Designing a nanobody against a Frondihabitans stress-response A/B barrel protein

How does a binder grip a surface where charged and greasy side chains lie side by side? This site, on a stress-response A/B barrel domain-containing protein from Frondihabitans, is largely helical and mixes glutamates and arginines with leucines and alanines. Charges need partners if they give up water, while nonpolar patches need a close fit.

Target sequence: MTVKHIVIWKVAAADENERAAAIARIQGLLTSLVGQIDTIQSLTVGVNGIWPEKNADVTIVADFADFEGLETYQNDPRHLEVAGEIRALVSERTSIDYEY

Starting nanobody: DVQLVESGGGLVQPGGSLRLSCAASGRTSDILLEGWFRQAPGKEREFVVAIFWSGKTFDAVSLEGRFTISRDNAKNTVYLQINSLRPEDTAVYYCASINLRSSDSTSGGYGFDYWGQGTLVTVSS

Predicted structure:
């Protein structure tokens, strides 16, 4: 039994250079959590590659053993700092968490 | 809940400097980070700089380090030092915070939880 954690963000910046910088920063922050937080079974970061006017910008797709493991990840101080910085860079967030 | 009140805005000349203050009150022990956003006329609100309770800071890359944040814990006040002011820095500046362990904050969301009323900075052109 595994829990899938998926989050999709749209960056807030309108300027193309600022958008690219924000996307790169978010990718680096999320990638930095791999190997730091033990409950992460897998974590991949995706950057939107097409149709930027209608698609979001960045996604995380991660696996945890159960919802308790997901909650532990969410409350880890390292994740809290990453999440705080991301919240400053984004204007939209959508997520889904499910067992499979 | 946290209340945030900005002060220190005003009219300045290009190349000048200005220091904004953000006084926090209420449940300030729950603050994870505080920061500054700005909104120029006709533009979307944009992130400027923030400071974690730990003292770690981060800023918007496009601002090239002209904006410095600091914190006075004894006064529950965060400061924004703006140097080398340019006409494009004209905006309403908002103080904002994210709370640790609020009902919605630790696991998700976007933007910040609490906001001040804003203070206007005008840089003459």
């Amino acid at each position: 039994m595994t829990v899938k954690h998926i989050v999709i963000w749209k960056v807030a910046a309108a300027d193309e250079n600022e958008r690219a910088a924000a996307i790169a920063r978010i990718q680096g922050l999320l990638t930095s959590l791999v190997g730091q937080i033990d409950t992460i079974q897998s974590l991949t970061v995706g950057v939107n590659g097409i149709w930027p006017e209608k698609n979001a910008d960045v996604t995380i797709v991660a696996d945890f053993a159960d919802f308790e493991g997901l909650e532990t990840y969410q409350n880890d101080p390292r994740h809290l700092e990453v999440a705080g910085e991301i919240r400053a860079l984004v204007s939209e967030r959508t997520s889904i968490d499910y067992e499979y | 809940d946290v209340q945030l009140v900005e002060s220190g805005g005003g009219l300045v000349q290009p190349g000048g400097s200005l220091r904004l203050s953000c006084a926090a009150s209420g449940r300030t022990s729950d603050i994870l980070l505080e920061g500054w956003f700005r909104q120029a006329p006709g533009k979307e609100r944009e992130f400027v700089v923030a400071i974690f309770w730990s003292g770690k800071t981060f800023d918007a890359v496009s601002l090239e380090g002209r904006f410095t944040i600091s914190r006075d814990n004894a006064k529950n006040t965060v400061y924004l030092q703006i140097n080398s002011l340019r006409p494009e820095d004209t905006a309403v500046y908002y103080c904002a915070s994210i709370n640790l362990r609020s009902s919605d904050s630790t696991s998700g969301g976007y933007g910040f939880d609490y906001w001040g009323q804003g203070t206007l900075v005008t840089v003459s052109s």

All structures and binding effects here are computed rather than measured, and may be mistaken. Numbering is sequential along each chain, not by an antibody scheme. Each step makes substitutions in the running best, initially the starting nanobody, whose binding loops are CDR1, CDR2 and CDR3.

Is binding preserved, improved or reduced after changing leucine 32 to asparagine, isoleucine 98 to leucine and leucine 100 to alanine?

Prediction: Greatly reduced. In the starting nanobody, Leu32 of CDR1 rests against target Leu80, while in CDR3 Leu100 grazes that leucine and Ile98 meets target Arg87. The variant cannot be placed reliably. Lost nonpolar cover may be responsible, but no single substitution can be blamed.

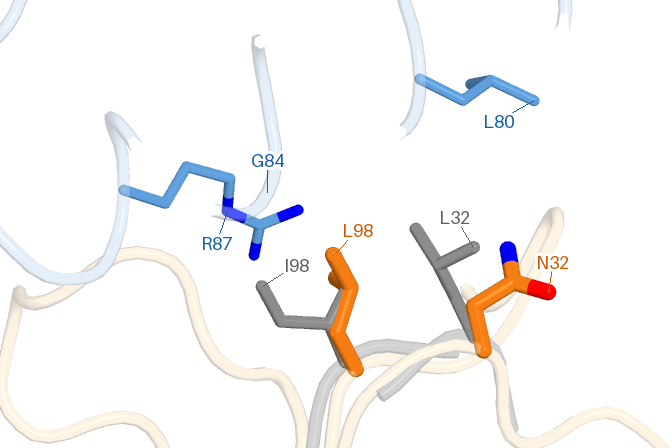
Leucine 32 to asparagine and isoleucine 98 to leucine, overlaid on the earlier pose near target Leu80 and Arg87, with old side chains gray, new ones orange and target residues blue. Here and below, any dashes link polar atoms that lie close in one sampled model; only those that persist from model to model count as bonds in the text.

Is the aspartate 113 to tyrosine variant a stronger binder than the running best?

Prediction: No, weaker. Asp113 in CDR3 forms a salt bridge with target Arg87, whereas tyrosine finds no lasting contact. Binder Phe52 gains contact with target Gly84, which apparently cannot make up for the lost charge pair.

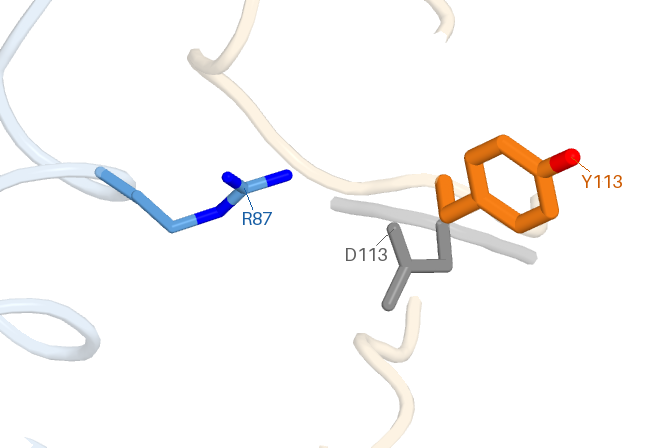
Aspartate 113 to tyrosine, with target Arg87.

Does changing leucine 32 to phenylalanine bring about stronger binding?

Prediction: Yes, stronger binding results, and this becomes the running best. Phe32 itself loses steady contact with target Leu80, but binder Leu100 settles against that residue and binder Tyr110 reaches target Val90. Binder Ser62 lets go of target Glu18. The benefit may be indirect; the contacts do not clearly explain it.

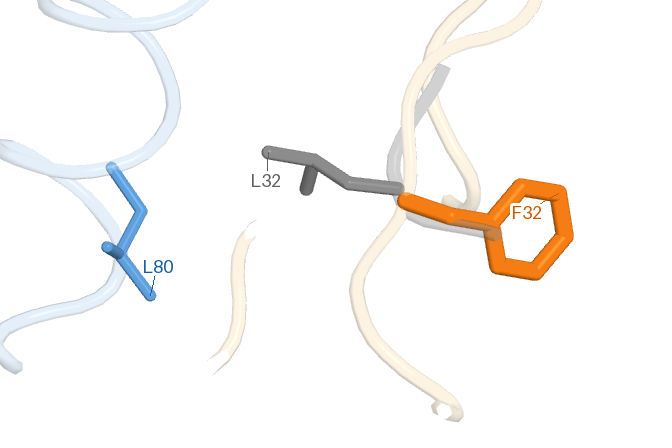
Leucine 32 to phenylalanine, with target Leu80.

What happens to binding on changing aspartate 104 to glycine, glycine 109 to tryptophan and tyrosine 110 to histidine?

Prediction: It is preserved, and the running best stands. Of these CDR3 positions, 104 has no steady contact either way, and Trp109 only brushes target Arg87 and Arg93, as glycine does. His110 gives up target Val90 but hydrogen bonds to the backbone of target Ser91, possibly an even trade.

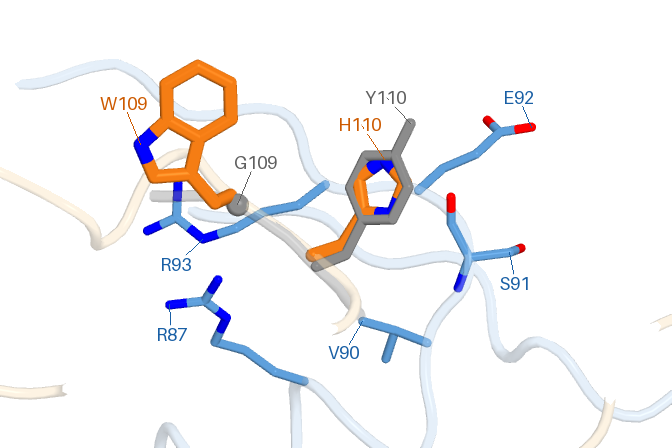
Glycine 109 to tryptophan and tyrosine 110 to histidine, with target Arg87 and Val90 through Arg93.

Is the variant with only tyrosine 110 to histidine a stronger binder?

Prediction: No, about equivalent, so tyrosine stays. Histidine keeps the contacts with target Val90, Ser91 and Glu92, adding Arg93 and a hydrogen bond to the Ser91 backbone, while binder Leu100 leaves target Leu80. Either flat ring seems to suit this strand.

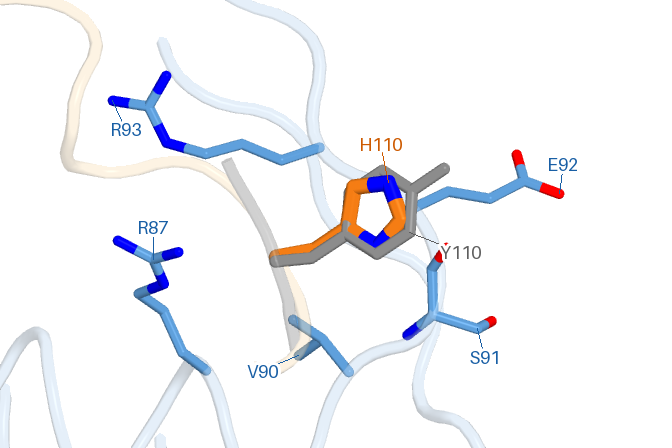
Tyrosine 110 to histidine, with target Val90 through Arg93.

Does changing isoleucine 98 to valine, glycine 109 to asparagine and phenylalanine 112 to tyrosine strengthen binding?

Prediction: No, binding weakens sharply. Val98 still meets target Arg87 and Asn109 only skims target Ser91, but Tyr112 lies against Arg87 where Phe112 covers target Ala88. The pose shifts, and binder Gly111 loses its backbone-to-backbone hydrogen bond with Arg87. The added hydroxyl may fit poorly, though it is not tested alone.

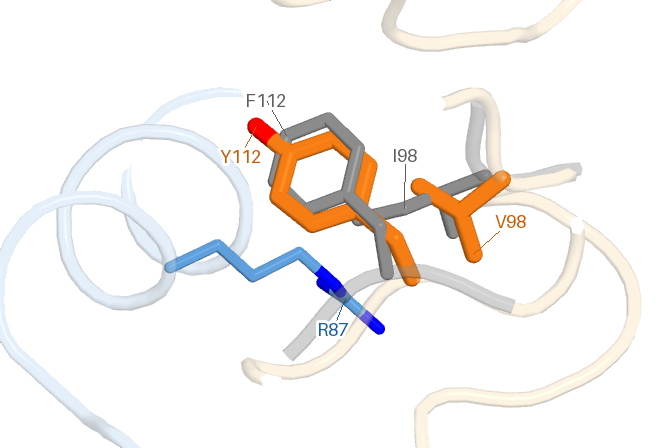
Isoleucine 98 to valine and phenylalanine 112 to tyrosine near target Arg87, with the old binder overlaid on the new pose.

Is binding preserved, improved or reduced after changing leucine 33 to threonine, tryptophan 53 to glutamine and glycine 108 to alanine?

Prediction: Reduced. Leu33 in CDR1 covers target Gly84 and Trp53 in CDR2 leans on target Glu81; their smaller, polar replacements hardly reach either. Ala108 gains a backbone hydrogen bond to target Arg93, but the nanobody shifts and its Lys56 loses a salt bridge to Glu81. A looser fit along the helix is a plausible cause.

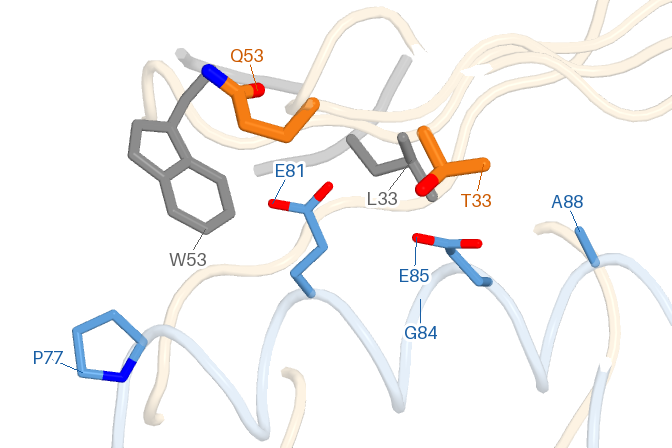
Leucine 33 to threonine and tryptophan 53 to glutamine, with target Glu81, Gly84, Glu85 and Ala88.

Is a variant with tryptophan 53 to histidine, lysine 56 to histidine and serine 102 to glutamine a stronger binder?

Prediction: No, about equivalent, and it is not kept. Both the Trp53 contact and the Lys56 salt bridge with target Glu81 go, as does the faint contact of Ser102 with target Asn75. Binder Phe32 now meets Glu81, perhaps compensating. That salt bridge appears dispensable here.

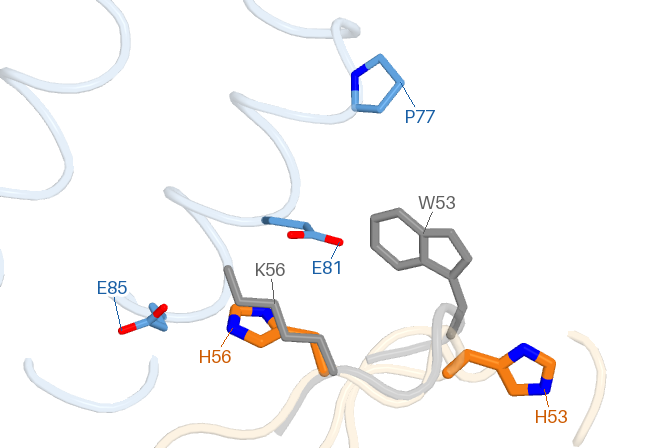
Tryptophan 53 to histidine and lysine 56 to histidine, with target Pro77, Glu81 and Glu85.

Does changing serine 103 to aspartate, aspartate 104 to glycine and glycine 109 to tryptophan bring about stronger binding?

Prediction: Yes, stronger binding results, and all three carry forward. The pose shifts, and Trp109 nestles among target Gln74, His79, Leu80, Ala83 and Arg93, a mixed surface suited to a broad ring. Asp103 makes no steady contact and Gly104 just grazes Leu80. Trp109 and Gly104 bring no gain in the earlier variant with Ser103 and His110, so the surrounding loop probably matters for seating the ring.

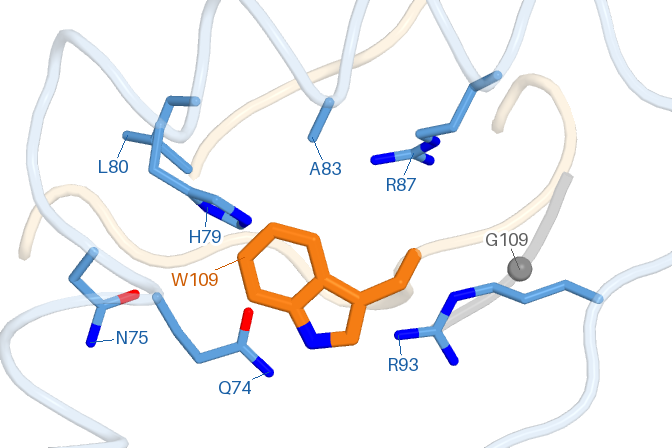
Glycine 109 to tryptophan, with target Gln74, His79, Leu80, Ala83 and Arg93.

How does binding respond to phenylalanine 52 to leucine, tyrosine 110 to leucine and glycine 111 to proline?

Prediction: It is greatly reduced. In CDR2, Leu52 keeps target Glu81 but loses Glu85. Leu110 abandons target Val90 through Arg93, and both it and Pro111 make backbone hydrogen bonds to target Arg87 in a shifted pose. Losing two rings and stiffening the loop could each contribute.

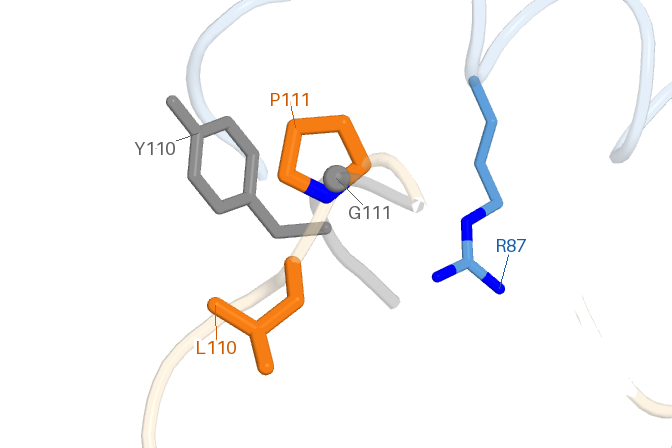
Tyrosine 110 to leucine and glycine 111 to proline near target Arg87, with the old binder overlaid on the new pose.

Is a variant with arginine 101 to tyrosine, tryptophan 109 to glycine and tyrosine 110 to histidine a stronger binder?

Prediction: No, far weaker. Tyr101 adds only glancing contact with target Asn75 and Leu80, and His110 keeps most of the strand contacts. Gly109, however, vacates the surface that tryptophan covers. Since His110 is tolerated earlier, the missing tryptophan is the likeliest cause.

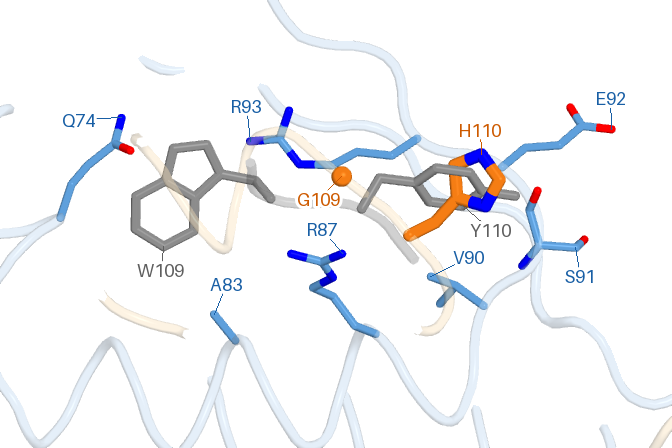
Tryptophan 109 to glycine and tyrosine 110 to histidine, with target Gln74, Ala83 and Val90 through Arg93.

Does changing only tryptophan 109 to tyrosine strengthen binding?

Prediction: No, binding weakens greatly. Tyrosine retains target Arg93 but loses Gln74, His79, Leu80 and Ala83, and neighboring binder Tyr110 loses its hydrogen bond to target Ser91. This isolates position 109 and suggests that the site needs tryptophan's larger double ring.

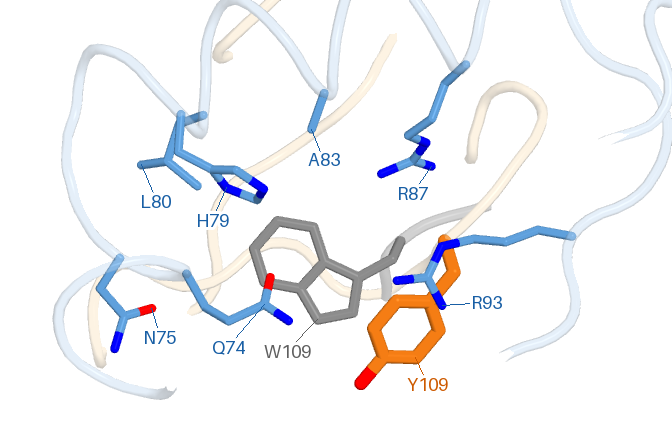
Tryptophan 109 to tyrosine, with target Gln74, His79, Leu80, Ala83 and Arg93.

Is binding preserved, improved or reduced after changing serine 105 to asparagine, glycine 108 to alanine and glycine 111 to lysine?

Prediction: Greatly reduced. Asn105 loses a light contact with target Asn75, and Ala108 loses the backbone hydrogen bond to target Arg87, though Lys111 keeps its own. The pose moves, taking binder Phe32 off target Leu80 and Glu81. The glycines may allow a loop shape that side chains hinder.

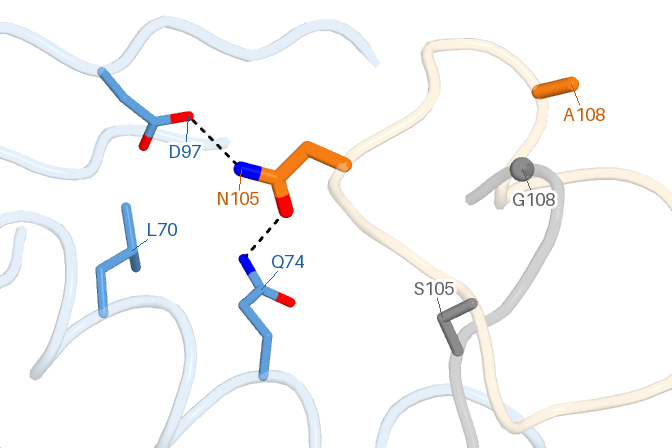
Serine 105 to asparagine and glycine 108 to alanine, with target Leu70, Gln74 and Asp97 and the old binder overlaid on the new pose.

Is the phenylalanine 112 to isoleucine variant a stronger binder?

Prediction: No, far weaker. Phe112 lies against target Arg87 and Ala88, and with isoleucine no dependable binding arrangement emerges. Both side chains are nonpolar, so the flat ring's shape probably matters.

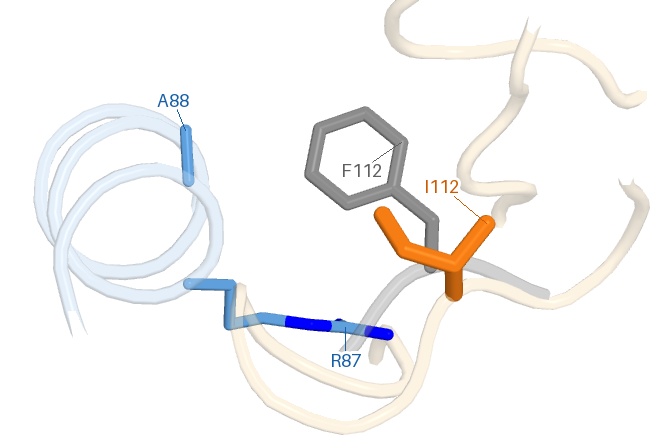
Phenylalanine 112 to isoleucine, overlaid on the earlier pose near target Arg87 and Ala88.

Does changing tyrosine 110 to asparagine bring about stronger binding?

Prediction: No, binding weakens. Asparagine keeps target Glu92 and Arg93 and hydrogen bonds to the Arg93 backbone, but loses Val90 and Ser91. Binder Trp109 also slips from target Gln74 and Leu80, so a ring at 110 may help brace its neighbor.

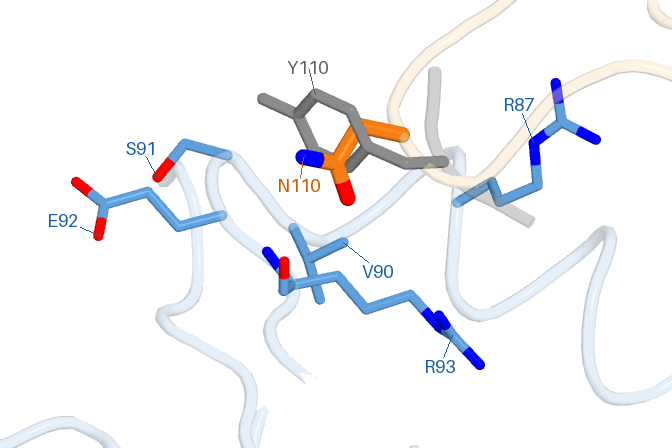
Tyrosine 110 to asparagine, with target Val90 through Arg93.

What happens to binding on changing phenylalanine 32 to tryptophan, leucine 33 to lysine and phenylalanine 112 to tyrosine?

Prediction: It is greatly reduced. The original residues cover target Leu80 and Glu81, Gly84, and Arg87 and Ala88, respectively. The variant has no trustworthy placement, so its contacts cannot explain the loss. Extra bulk, a buried charge or the hydroxyl could each interfere.

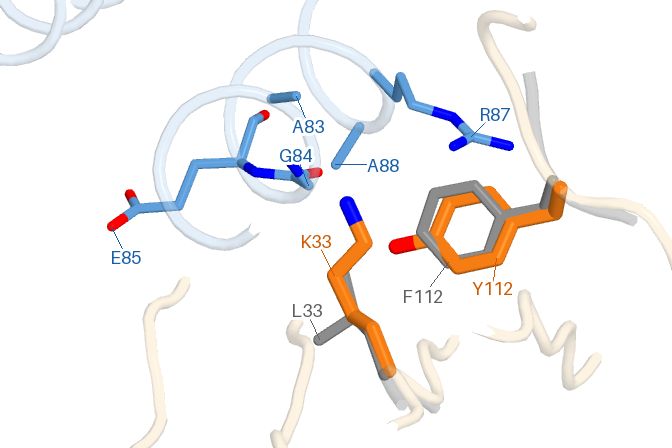
Leucine 33 to lysine and phenylalanine 112 to tyrosine, overlaid on the earlier pose near target Gly84, Arg87 and Ala88.

Is the aspartate 113 to serine variant a stronger binder?

Prediction: No, far weaker. The salt bridge to target Arg87 dwindles to a faint contact, and binder Trp109 loses target Gln74, His79 and Leu80. As with tyrosine earlier, a neutral hydroxyl seems a poor replacement for the negative charge.

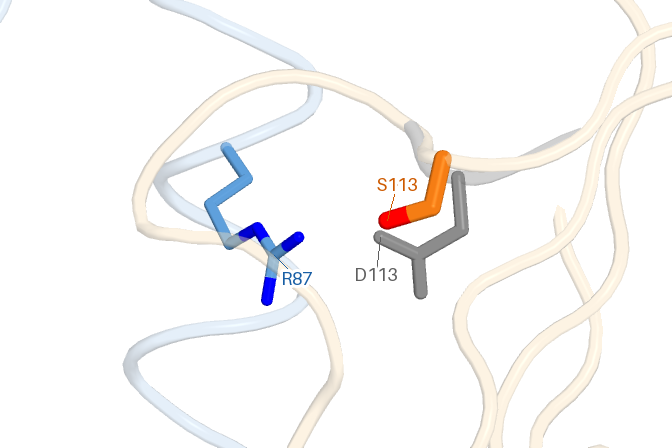
Aspartate 113 to serine, with target Arg87.

Does tyrosine 110 to histidine strengthen binding now that the running best has Trp109?

Prediction: No; binding roughly matches, and tyrosine stays. Histidine reproduces the contacts with target Val90 through Arg93 and the hydrogen bond to the Ser91 backbone, although framework Val61 of the binder leaves target Ala21. The two rings again look interchangeable.

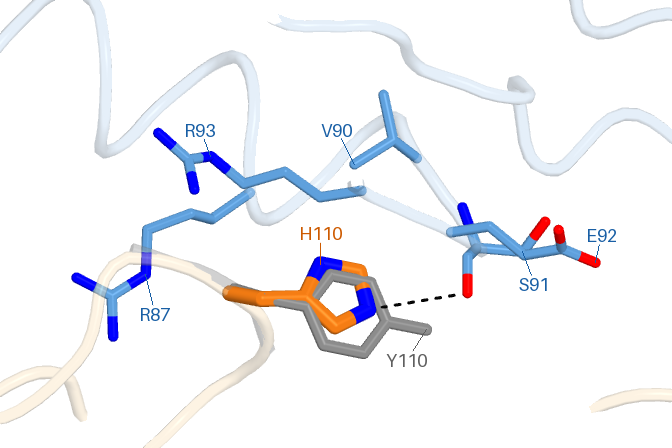
Tyrosine 110 to histidine, with target Arg87 and Val90 through Arg93.

Is binding preserved, improved or reduced after changing isoleucine 98 to leucine, leucine 100 to arginine and aspartate 113 to threonine?

Prediction: Greatly reduced. Ile98 and Asp113 both engage target Arg87, and Leu100 covers target Leu80; the variant cannot be positioned with confidence. Removing the acid is costly in earlier steps and may be enough, though the other substitutions could contribute.

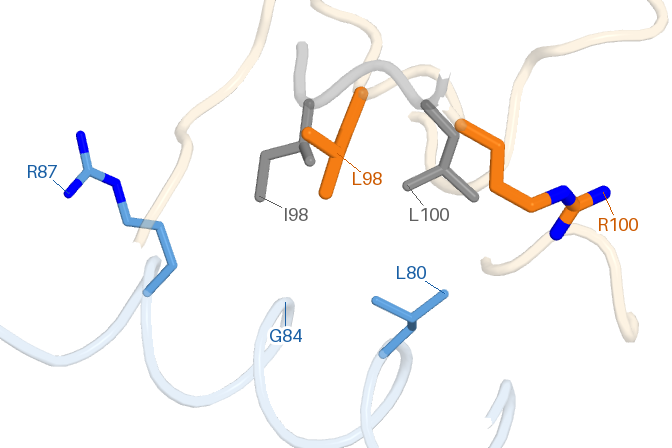
Isoleucine 98 to leucine and leucine 100 to arginine, overlaid on the earlier pose near target Leu80 and Arg87.

The best design overall combines leucine 32 to phenylalanine, serine 103 to aspartate, aspartate 104 to glycine and glycine 109 to tryptophan. It is predicted to bind far better than the starting nanobody, with a confidently modelled interface.

Final nanobody: DVQLVESGGGLVQPGGSLRLSCAASGRTSDIFLEGWFRQAPGKEREFVVAIFWSGKTFDAVSLEGRFTISRDNAKNTVYLQINSLRPEDTAVYYCASINLRSDGSTSGWYGFDYWGQGTLVTVSS

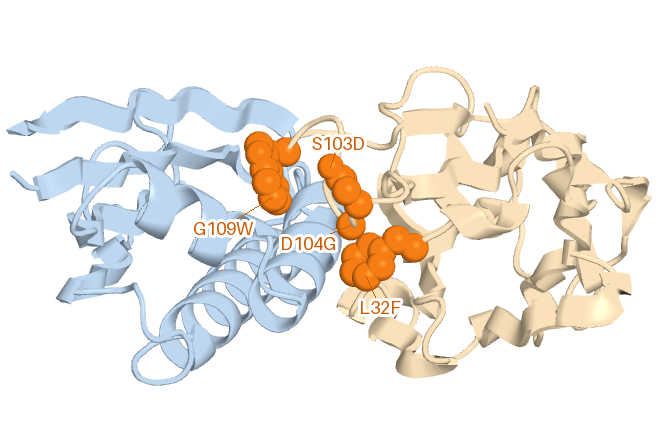
The whole final complex, with the target pale blue, the binder pale orange and side chains that differ from the start as orange spheres.

What does this target want from a binder?

The predictions favor a CDR3 built around target Arg87, with aspartate at 113 to pair with its charge and phenylalanine at 112 to cover it and Ala88. They favor tryptophan at 109, seated among target Gln74, His79, Leu80, Ala83 and Arg93, and tyrosine or histidine at 110 along target Val90 through Arg93. Phenylalanine is preferred to leucine at 32. Nonpolar residues at 33, 52, 98 and 100 and glycines at 108 and 111 look worth keeping, though they change only in groups.

The predictions argue against a neutral residue at 113, a smaller side chain at 109, and losing the ring at 110 or 112, even for a residue that still offers a hydrogen bond or a greasy surface.